# Substitutions in a minibinder against a pyrrolo-quinoline quinone repeat protein

Our target is a bacterial pyrrolo-quinoline quinone repeat domain-containing protein.

Target sequence: MKGARHIPGPQGLPLFKPPYGRLVAIDLNAGDILWTIANGDGPRDHPAIAHLNLPPLGQGGRVAPLVTKTLVFLGDGANIGGAFLPEGSGSRMFRAYDKATGDRVWEMALPGGTTAAPISYMAGGTQYIVVAVGWEDMESEYVALALP

Starting binder sequence: SLADALAAAGADADDPFTADADLTDNGREDYYVRMKRSPDVDDDSLYRETIELYDKDDGEKRFKLVVFASKDGSRAEIVEMAEIVLRRLVREFQ

The predicted pose of the binder on its target:
């Protein structure tokens, strides 16, 4: 899956025009875009363009966010997909953004790229974010993260 | 419950800890979990609780859940969360 089919609403494609993966917040009452950010570095370190020291370009991939009261969680997607995904799609990174501002407030490499939207659970007064992950031929697994 | 099994084992709980579970409320403990805590190799302020669910009938691992939490986190709380998640996974994929 190489080429223009990955032009997204919230996530970009790894085409000529960045951002390739983006997250957009819209105020539905006003109809205005509140903020837009690139989700991850994307191919900014590619040998052909690394010398340009570009800002984050956004990571291409098939991802869906989880929106909580104050945060948006978004992964970069797994690299499992064969021919329908562009080369260099996906990464193990998983990020949280401030819902009001779009600022990235946290990120972590997981054992694999996300394969589904994250979900939230409460247990014992702690909020947990749970997400399925995969990578190439690894056995699929679920990751749970305890929020403070 | 898994939390009750862990509490009964106390400070001398085995590593990995194992417990049988009735995750479908059919009156049978058709599954068991194995739980192992280890320090996270990438962030020394975290630990990993690896929880594997096995089907007793065929011995196959059905699910693996890895919990990243602070080193002083409550294991009982993690087990409570794990049981909620595993019950949902078993129901969804039965």
């Amino acid at each position: 899956m190489k080429g223009a089919r990955h032009i997204p609403g919230p996530q970009g494609l790894p085409l000529f025009k960045p951002p390739y993966g983006r997250l957009v917040a819209i105020d539905l009452n006003a109809g205005d875009i509140l903020w837009t950010i690139a989700n991850g570095d994307g191919p900014r370190d590619h040998p052909a363009i690394a010398h340009l020291n570009l800002p984050p370009l956004g990571q291409g991939g098939r991802v869906a966010p989880l929106v909580t009261k104050t945060l948006v969680f978004l992964g970069d997607g797994a690299n499992i997909g064969g021919a329908f995904l562009p080369e260099g799609s996906g990464s193990r990174m998983f990020r949280a953004y401030d819902k009001a501002t779009g600022d990235r407030v946290w990120e972590m490499a997981l054992p694999g790229g996300t394969t589904a939207a994250p979900i939230s659970y409460m247990a014992g007064g702690t909020q947990y974010i749970v997400v399925a992950v995969g990578w190439e031929d690894m056995e699929s697994e679920y990751v749970a993260l305890a929020l403070p | 419950s898994l939390a009750d099994a862990l509490a009964a084992a106390g400070a001398d709980a085995d590593d990995p800890f194992t417990a049988d579970a009735d995750l479908t409320d059919n009156g049978r403990e058709d599954y068991y979990v194995r739980m192992k805590r280890s320090p996270d190799v990438d962030d020394d302020s975290l630990y990993r609780e690896t929880i594997e669910l096995y089907d007793k009938d065929d011995g196959e691992k059905r699910f693996k859940l890895v919990v990243f939490a602070s080193k002083d986190g409550s294991r009982a709380e993690i087990v409570e969360m794990a049981e909620i998640v595993l019950r949902r996974l078993v129901r969804e994929f039965q």

Every structure and binding effect here is computed, and however plausible, none has been measured.

## K to R at position 61, F to Y at 68, M to F at 81

With these three substitutions, predicted affinity increases sharply. In a binder loop, R61 keeps the lysine's salt bridge to target E139. On strand 4, Y68 still rests against target M108, V143 and L145, giving up P111 but adding a backbone hydrogen bond to A146. On helix 2, F81 trades target A123 for Y121, and binder I78 now reaches target Y128, although a few other helix contacts lapse. We cannot apportion the credit, but this variant becomes the parent sequence.

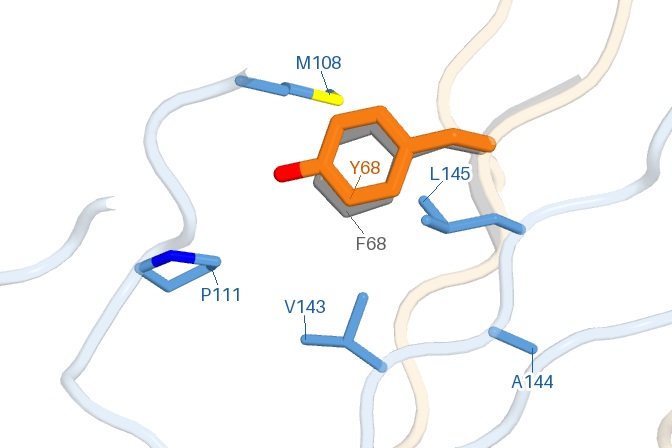
F to Y at binder position 68, with the old side chain gray, the new one orange, and target M108, P111, V143, A144 and L145 blue. In every panel, a dashed line is a polar contact in that particular model; the text follows the consensus of the predictions, so the two can differ.

## L to H at position 46, R to D at 61, F to L at 93

Here predicted affinity decreases steeply. Binder positions 46 and 93 lose only glancing contacts, with target M108 and Y142 respectively. The likelier culprit is D61, which replaces the salt bridge with a negative charge beside the equally negative target E139. We keep the parent sequence.

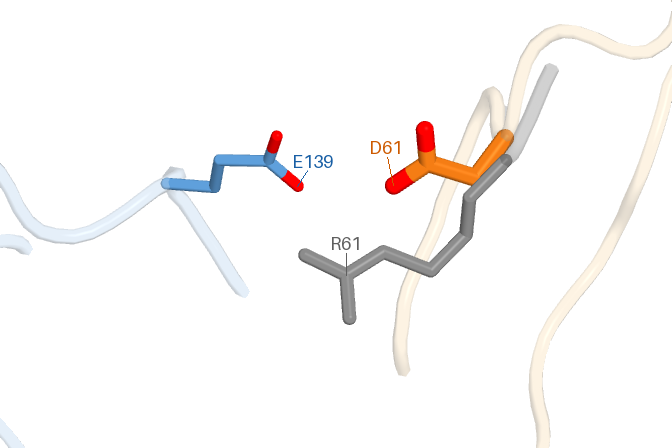
R to D at binder position 61, beside target E139.

## V to S at position 67, F to W at 81, L to Q at 89

This variant is computed to be strongly unfavorable and is dropped. In the parent sequence, V67 lies against target A144, F81 against Y121, Y128 and A144, and L89 against Y142. Two greasy side chains turn polar and a ring grows, which could spoil that hydrophobic fit, but no reliable complex emerges to show us how.

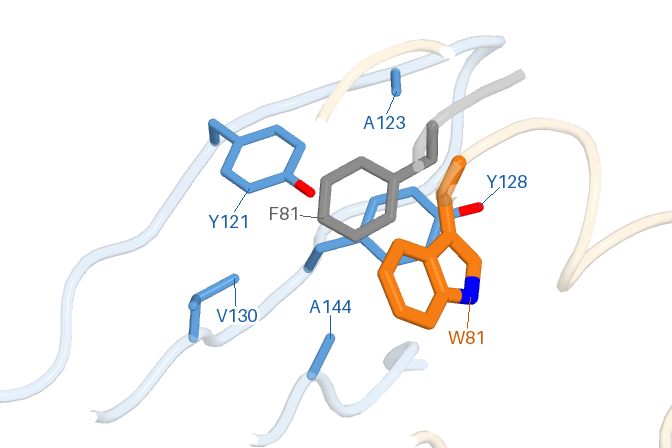
F to W at binder position 81, with target Y121, A123, Y128, V130 and A144.

## L to P at position 65, A to G at 69, I to V at 78

Predicted affinity decreases greatly, and the binder's placement becomes uncertain. Previously, L65 met target Y142, A69 grazed A146, and I78 met Y128. Proline lacks an amide hydrogen and glycine is flexible, so both may unsettle strand 4, which pairs with the target's backbone. The parent sequence stands.

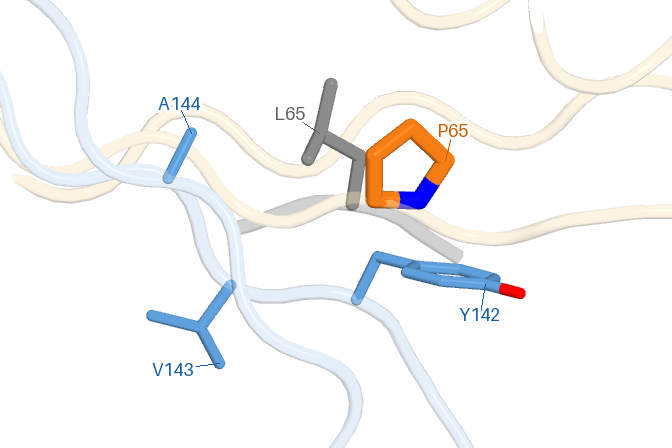
L to P at binder position 65, near target Y142, V143 and A144.

## V to R at position 66, A to M at 69, I to L at 84

The combination is computed to be unfavorable, so we leave it behind. R66 keeps its backbone hydrogen bonds to target Y142 and A144, touches P111, and forms a salt bridge with E141. But binder K64 loses its own bridge to E141, so the charge pair has merely moved. M69 still only brushes target A146, while L84 has a looser hold on target Y121 than isoleucine had, which may contribute to the loss.

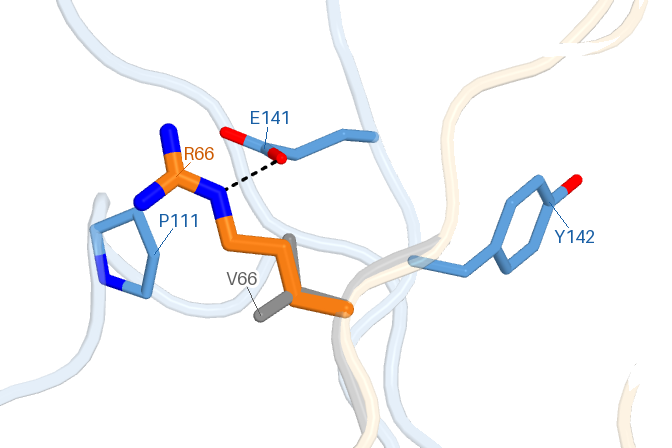
V to R at binder position 66, with target P111, E141 and Y142.

## D to Q at position 42

With this single substitution, predicted affinity increases. The aspartate, in a binder loop, had no lasting contact with the target. Glutamine lies against target A109 and hydrogen-bonds to its backbone, plausibly helped by its longer reach and an amide that can donate a bond. We carry Q42 into the parent sequence.

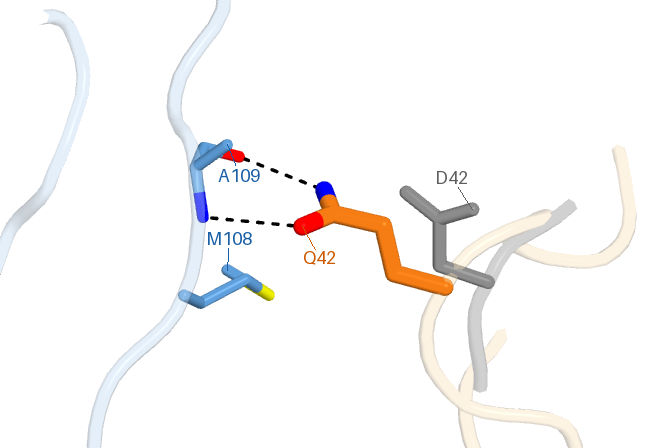
D to Q at binder position 42, beside target M108 and A109.

## Q to M at position 42, Y to M at 68, F to L at 81

Predicted affinity is essentially unchanged. M42 lets go of target A109, and M68 keeps target L145 and the backbone bond to A144 but loses M108, V143 and the bond to A146. L81 stays on target Y121 and Y128, while binder E77 gains contacts with target A123 and G124 and a hydrogen bond to T126. Gains and losses may be cancelling, and the parent sequence remains.

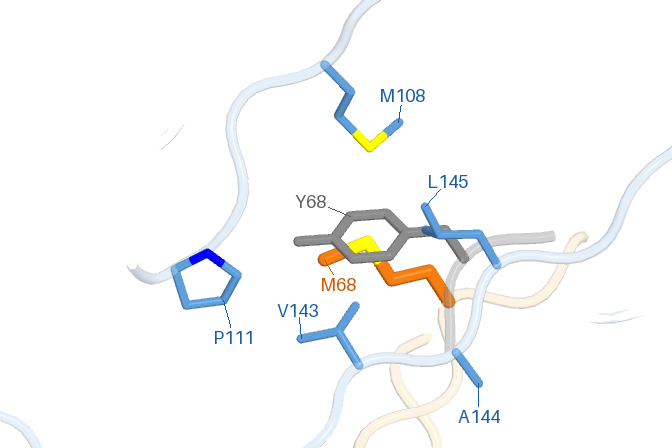
Y to M at binder position 68, with target M108, P111, V143, A144 and L145.

## D to W at position 40

This substitution is computed to be highly unfavorable. Where the binder's loop aspartate only skimmed target M108, tryptophan settles against it. Yet binder Q42 loses its hold on target A109, and binder I78 leaves target Y128. Perhaps the bulky ring makes its contact by displacing others. We retain D40.

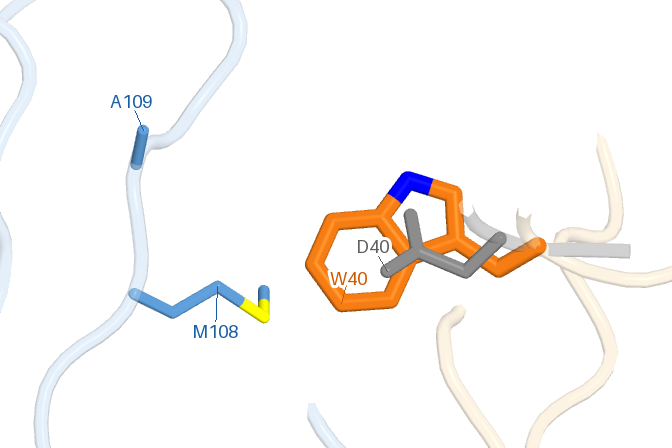
D to W at binder position 40, near target M108 and A109.

## K to W at position 64, L to I at 65, F to L at 81

We see a large decrease in predicted affinity, with no trustworthy bound arrangement, and discard the variant. Tryptophan cannot reproduce the salt bridge from binder K64 to target E141, and isoleucine reshapes the side chain facing target Y142. Since L81 appeared earlier without a net penalty, suspicion falls on these strand substitutions.

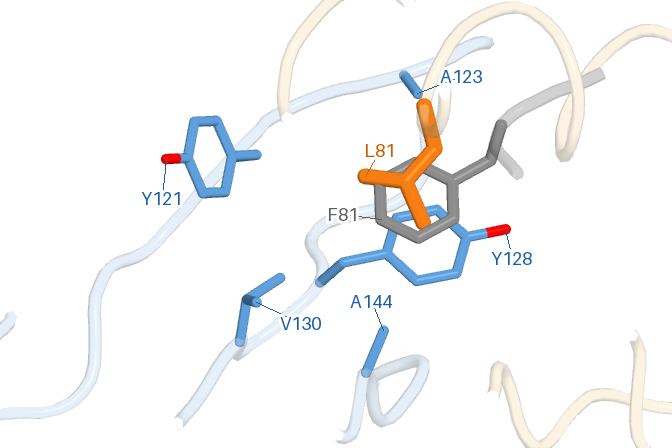
F to L at binder position 81, with target Y121, A123, Y128, V130 and A144.

## D to N at position 40

This time predicted affinity holds about level. Asparagine grazes target M108 just as aspartate did, and binder Q42 picks up a contact with M108. Removing the charge seems to matter little, which suggests that tryptophan's problem was bulk. The parent sequence stays as it is.

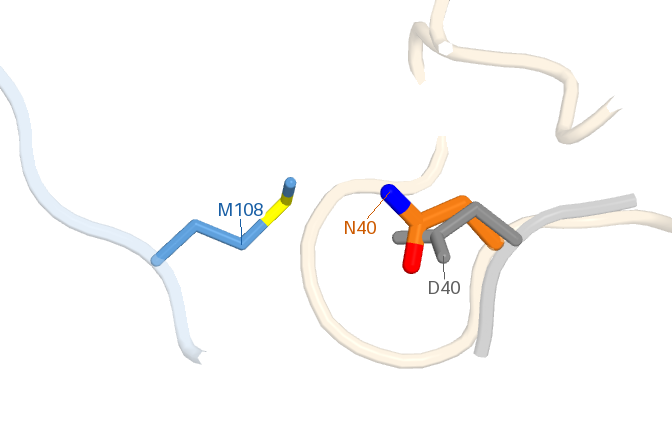
D to N at binder position 40, beside target M108.

## L to Y at position 65, Y to I at 68, I to M at 78

Together these are computed to be very unfavorable, and we keep none. The original side chains met target Y142, the M108, V143 and L145 patch, and Y128, respectively. The replacements are all largely hydrophobic, so shape may be the difficulty, but the modelled complex is too uncertain to say.

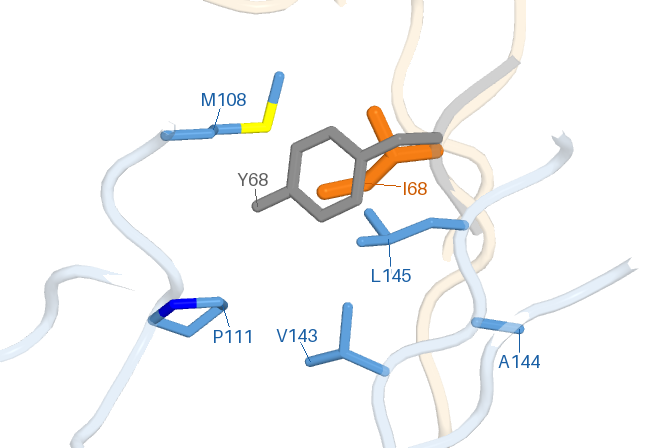
Y to I at binder position 68, with target M108, P111, V143, A144 and L145.

## Q to V at position 42, L to A at 65

Predicted affinity decreases substantially. V42 cannot make glutamine's hydrogen bond to target A109. A65 still touches target Y142, but binder L89 comes away from that ring as binder F63 comes into contact. Because losing Q42 was tolerated in an earlier combination, the smaller side chain at 65 is the likelier cause. We stay with the parent sequence.

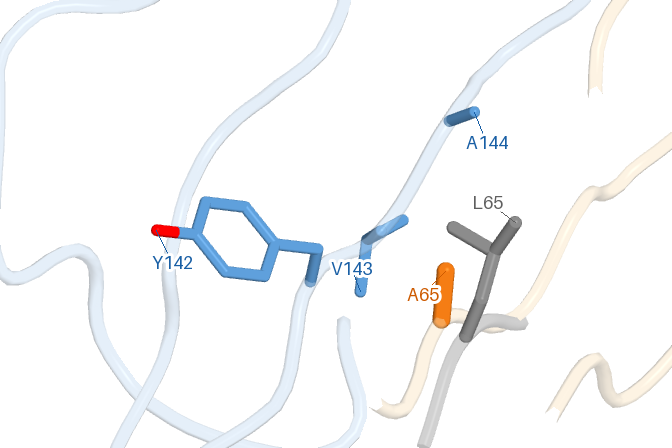
L to A at binder position 65, near target Y142, V143 and A144.

## F to L at position 81, R to D at 88

For this pair, predicted affinity increases. L81 keeps target Y121 and Y128 and exchanges A144 for A123. R88 had no stable contact in the parent sequence, whereas D88 lies against target Y121 and hydrogen-bonds to it, as a carboxylate can with a tyrosine hydroxyl. Binder E77 again gains target A123, G124 and T126, perhaps because leucine lets the helix settle differently.

The gain comes even though binder Q42 releases target A109 and binder Y68 loses its backbone bond to target A146. Neither substitution is tested alone, and both enter the parent sequence.

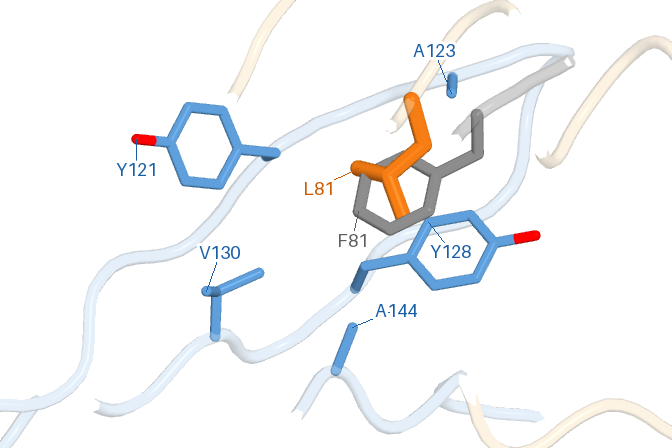
F to L at binder position 81, among target Y121, A123, Y128, V130 and A144.

## Y to F at position 68, F to T at 93

The computed effect is roughly neutral. F68 keeps target M108, V143 and L145 and adds P111, so the tyrosine hydroxyl appears dispensable here. T93 gives up only a marginal contact with target Y142. The parent sequence is unchanged.

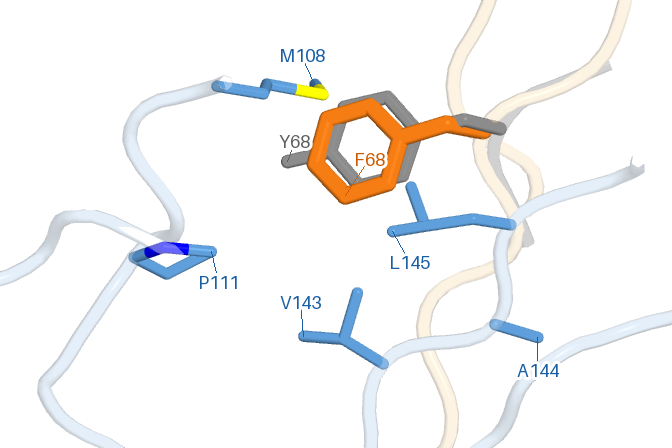
Y to F at binder position 68, with target M108, P111, V143, A144 and L145.

## L to Q at position 65, Y to Q at 68, E to I at 77

A steep decrease in predicted affinity follows, and we get no dependable complex. The glutamines put polar amides where hydrophobic side chains covered target Y142 and the M108, V143 and L145 patch. Isoleucine cannot make the hydrogen bonds from binder E77 to target T126 and Y128. Any of these could be responsible, and none is kept.

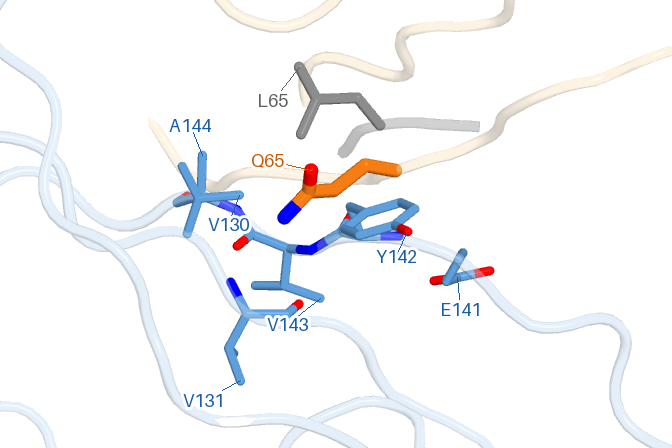
L to Q at binder position 65, with the variant laid onto the earlier design's pose beside target V130, V131, E141, Y142, V143 and A144.

## L to Q at position 65, V to P at 67, L to I at 89

This variant is computed to be strongly unfavorable, with no convincing bound position, so we set it aside. Binder L65 and L89 both leaned on target Y142, and V67 on A144. Altering both leucines may undo the packing around that tyrosine, while proline probably distorts the pairing strand.

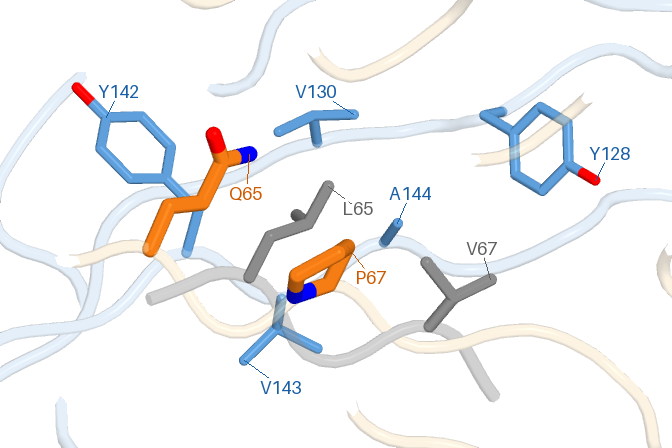
L to Q at binder position 65 and V to P at 67, with target Y128, V130, Y142, V143 and A144.

## What this target wants from a binder

The best design differs from the start by D to Q at position 42, K to R at 61, F to Y at 68, M to L at 81 and R to D at 88. Its predicted affinity is much higher, and its interface is modelled with confidence.

Final binder sequence: SLADALAAAGADADDPFTADADLTDNGREDYYVRMKRSPDVQDDSLYRETIELYDKDDGERRFKLVVYASKDGSRAEIVELAEIVLRDLVREFQ

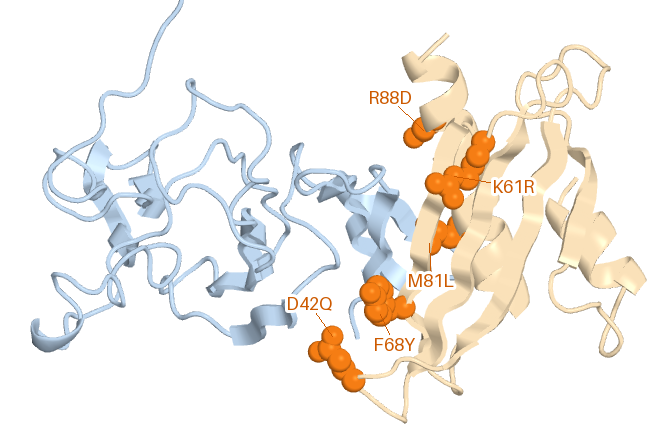
The whole final complex, with the target pale blue, the binder pale orange, and side chains that differ from the start as orange spheres.

The predictions favor a binder strand, positions 64 to 68, that hydrogen-bonds to the backbone of target Y142 and A144. They favor leucine at binder position 65, valine at 67, and tyrosine or phenylalanine at 68. Every variant that replaces L65 fares much worse, though always with other substitutions present. Positive side chains at binder positions 61 and 64 complement target E139 and E141.

On helix 2, they favor hydrophobic side chains at 81, 84, 85 and 89, covering target Y121, A123, Y128, V130 and Y142. Binder E77 supplies hydrogen bonds to target T126 and Y128, and binder D88 to target Y121. Glutamine at binder position 42 helps when introduced, although its contact does not persist.

The predictions argue against tryptophan at binder position 40 and, less directly, against negative charge facing target E139, proline in the pairing strand, and polar replacements for the hydrophobic contacts.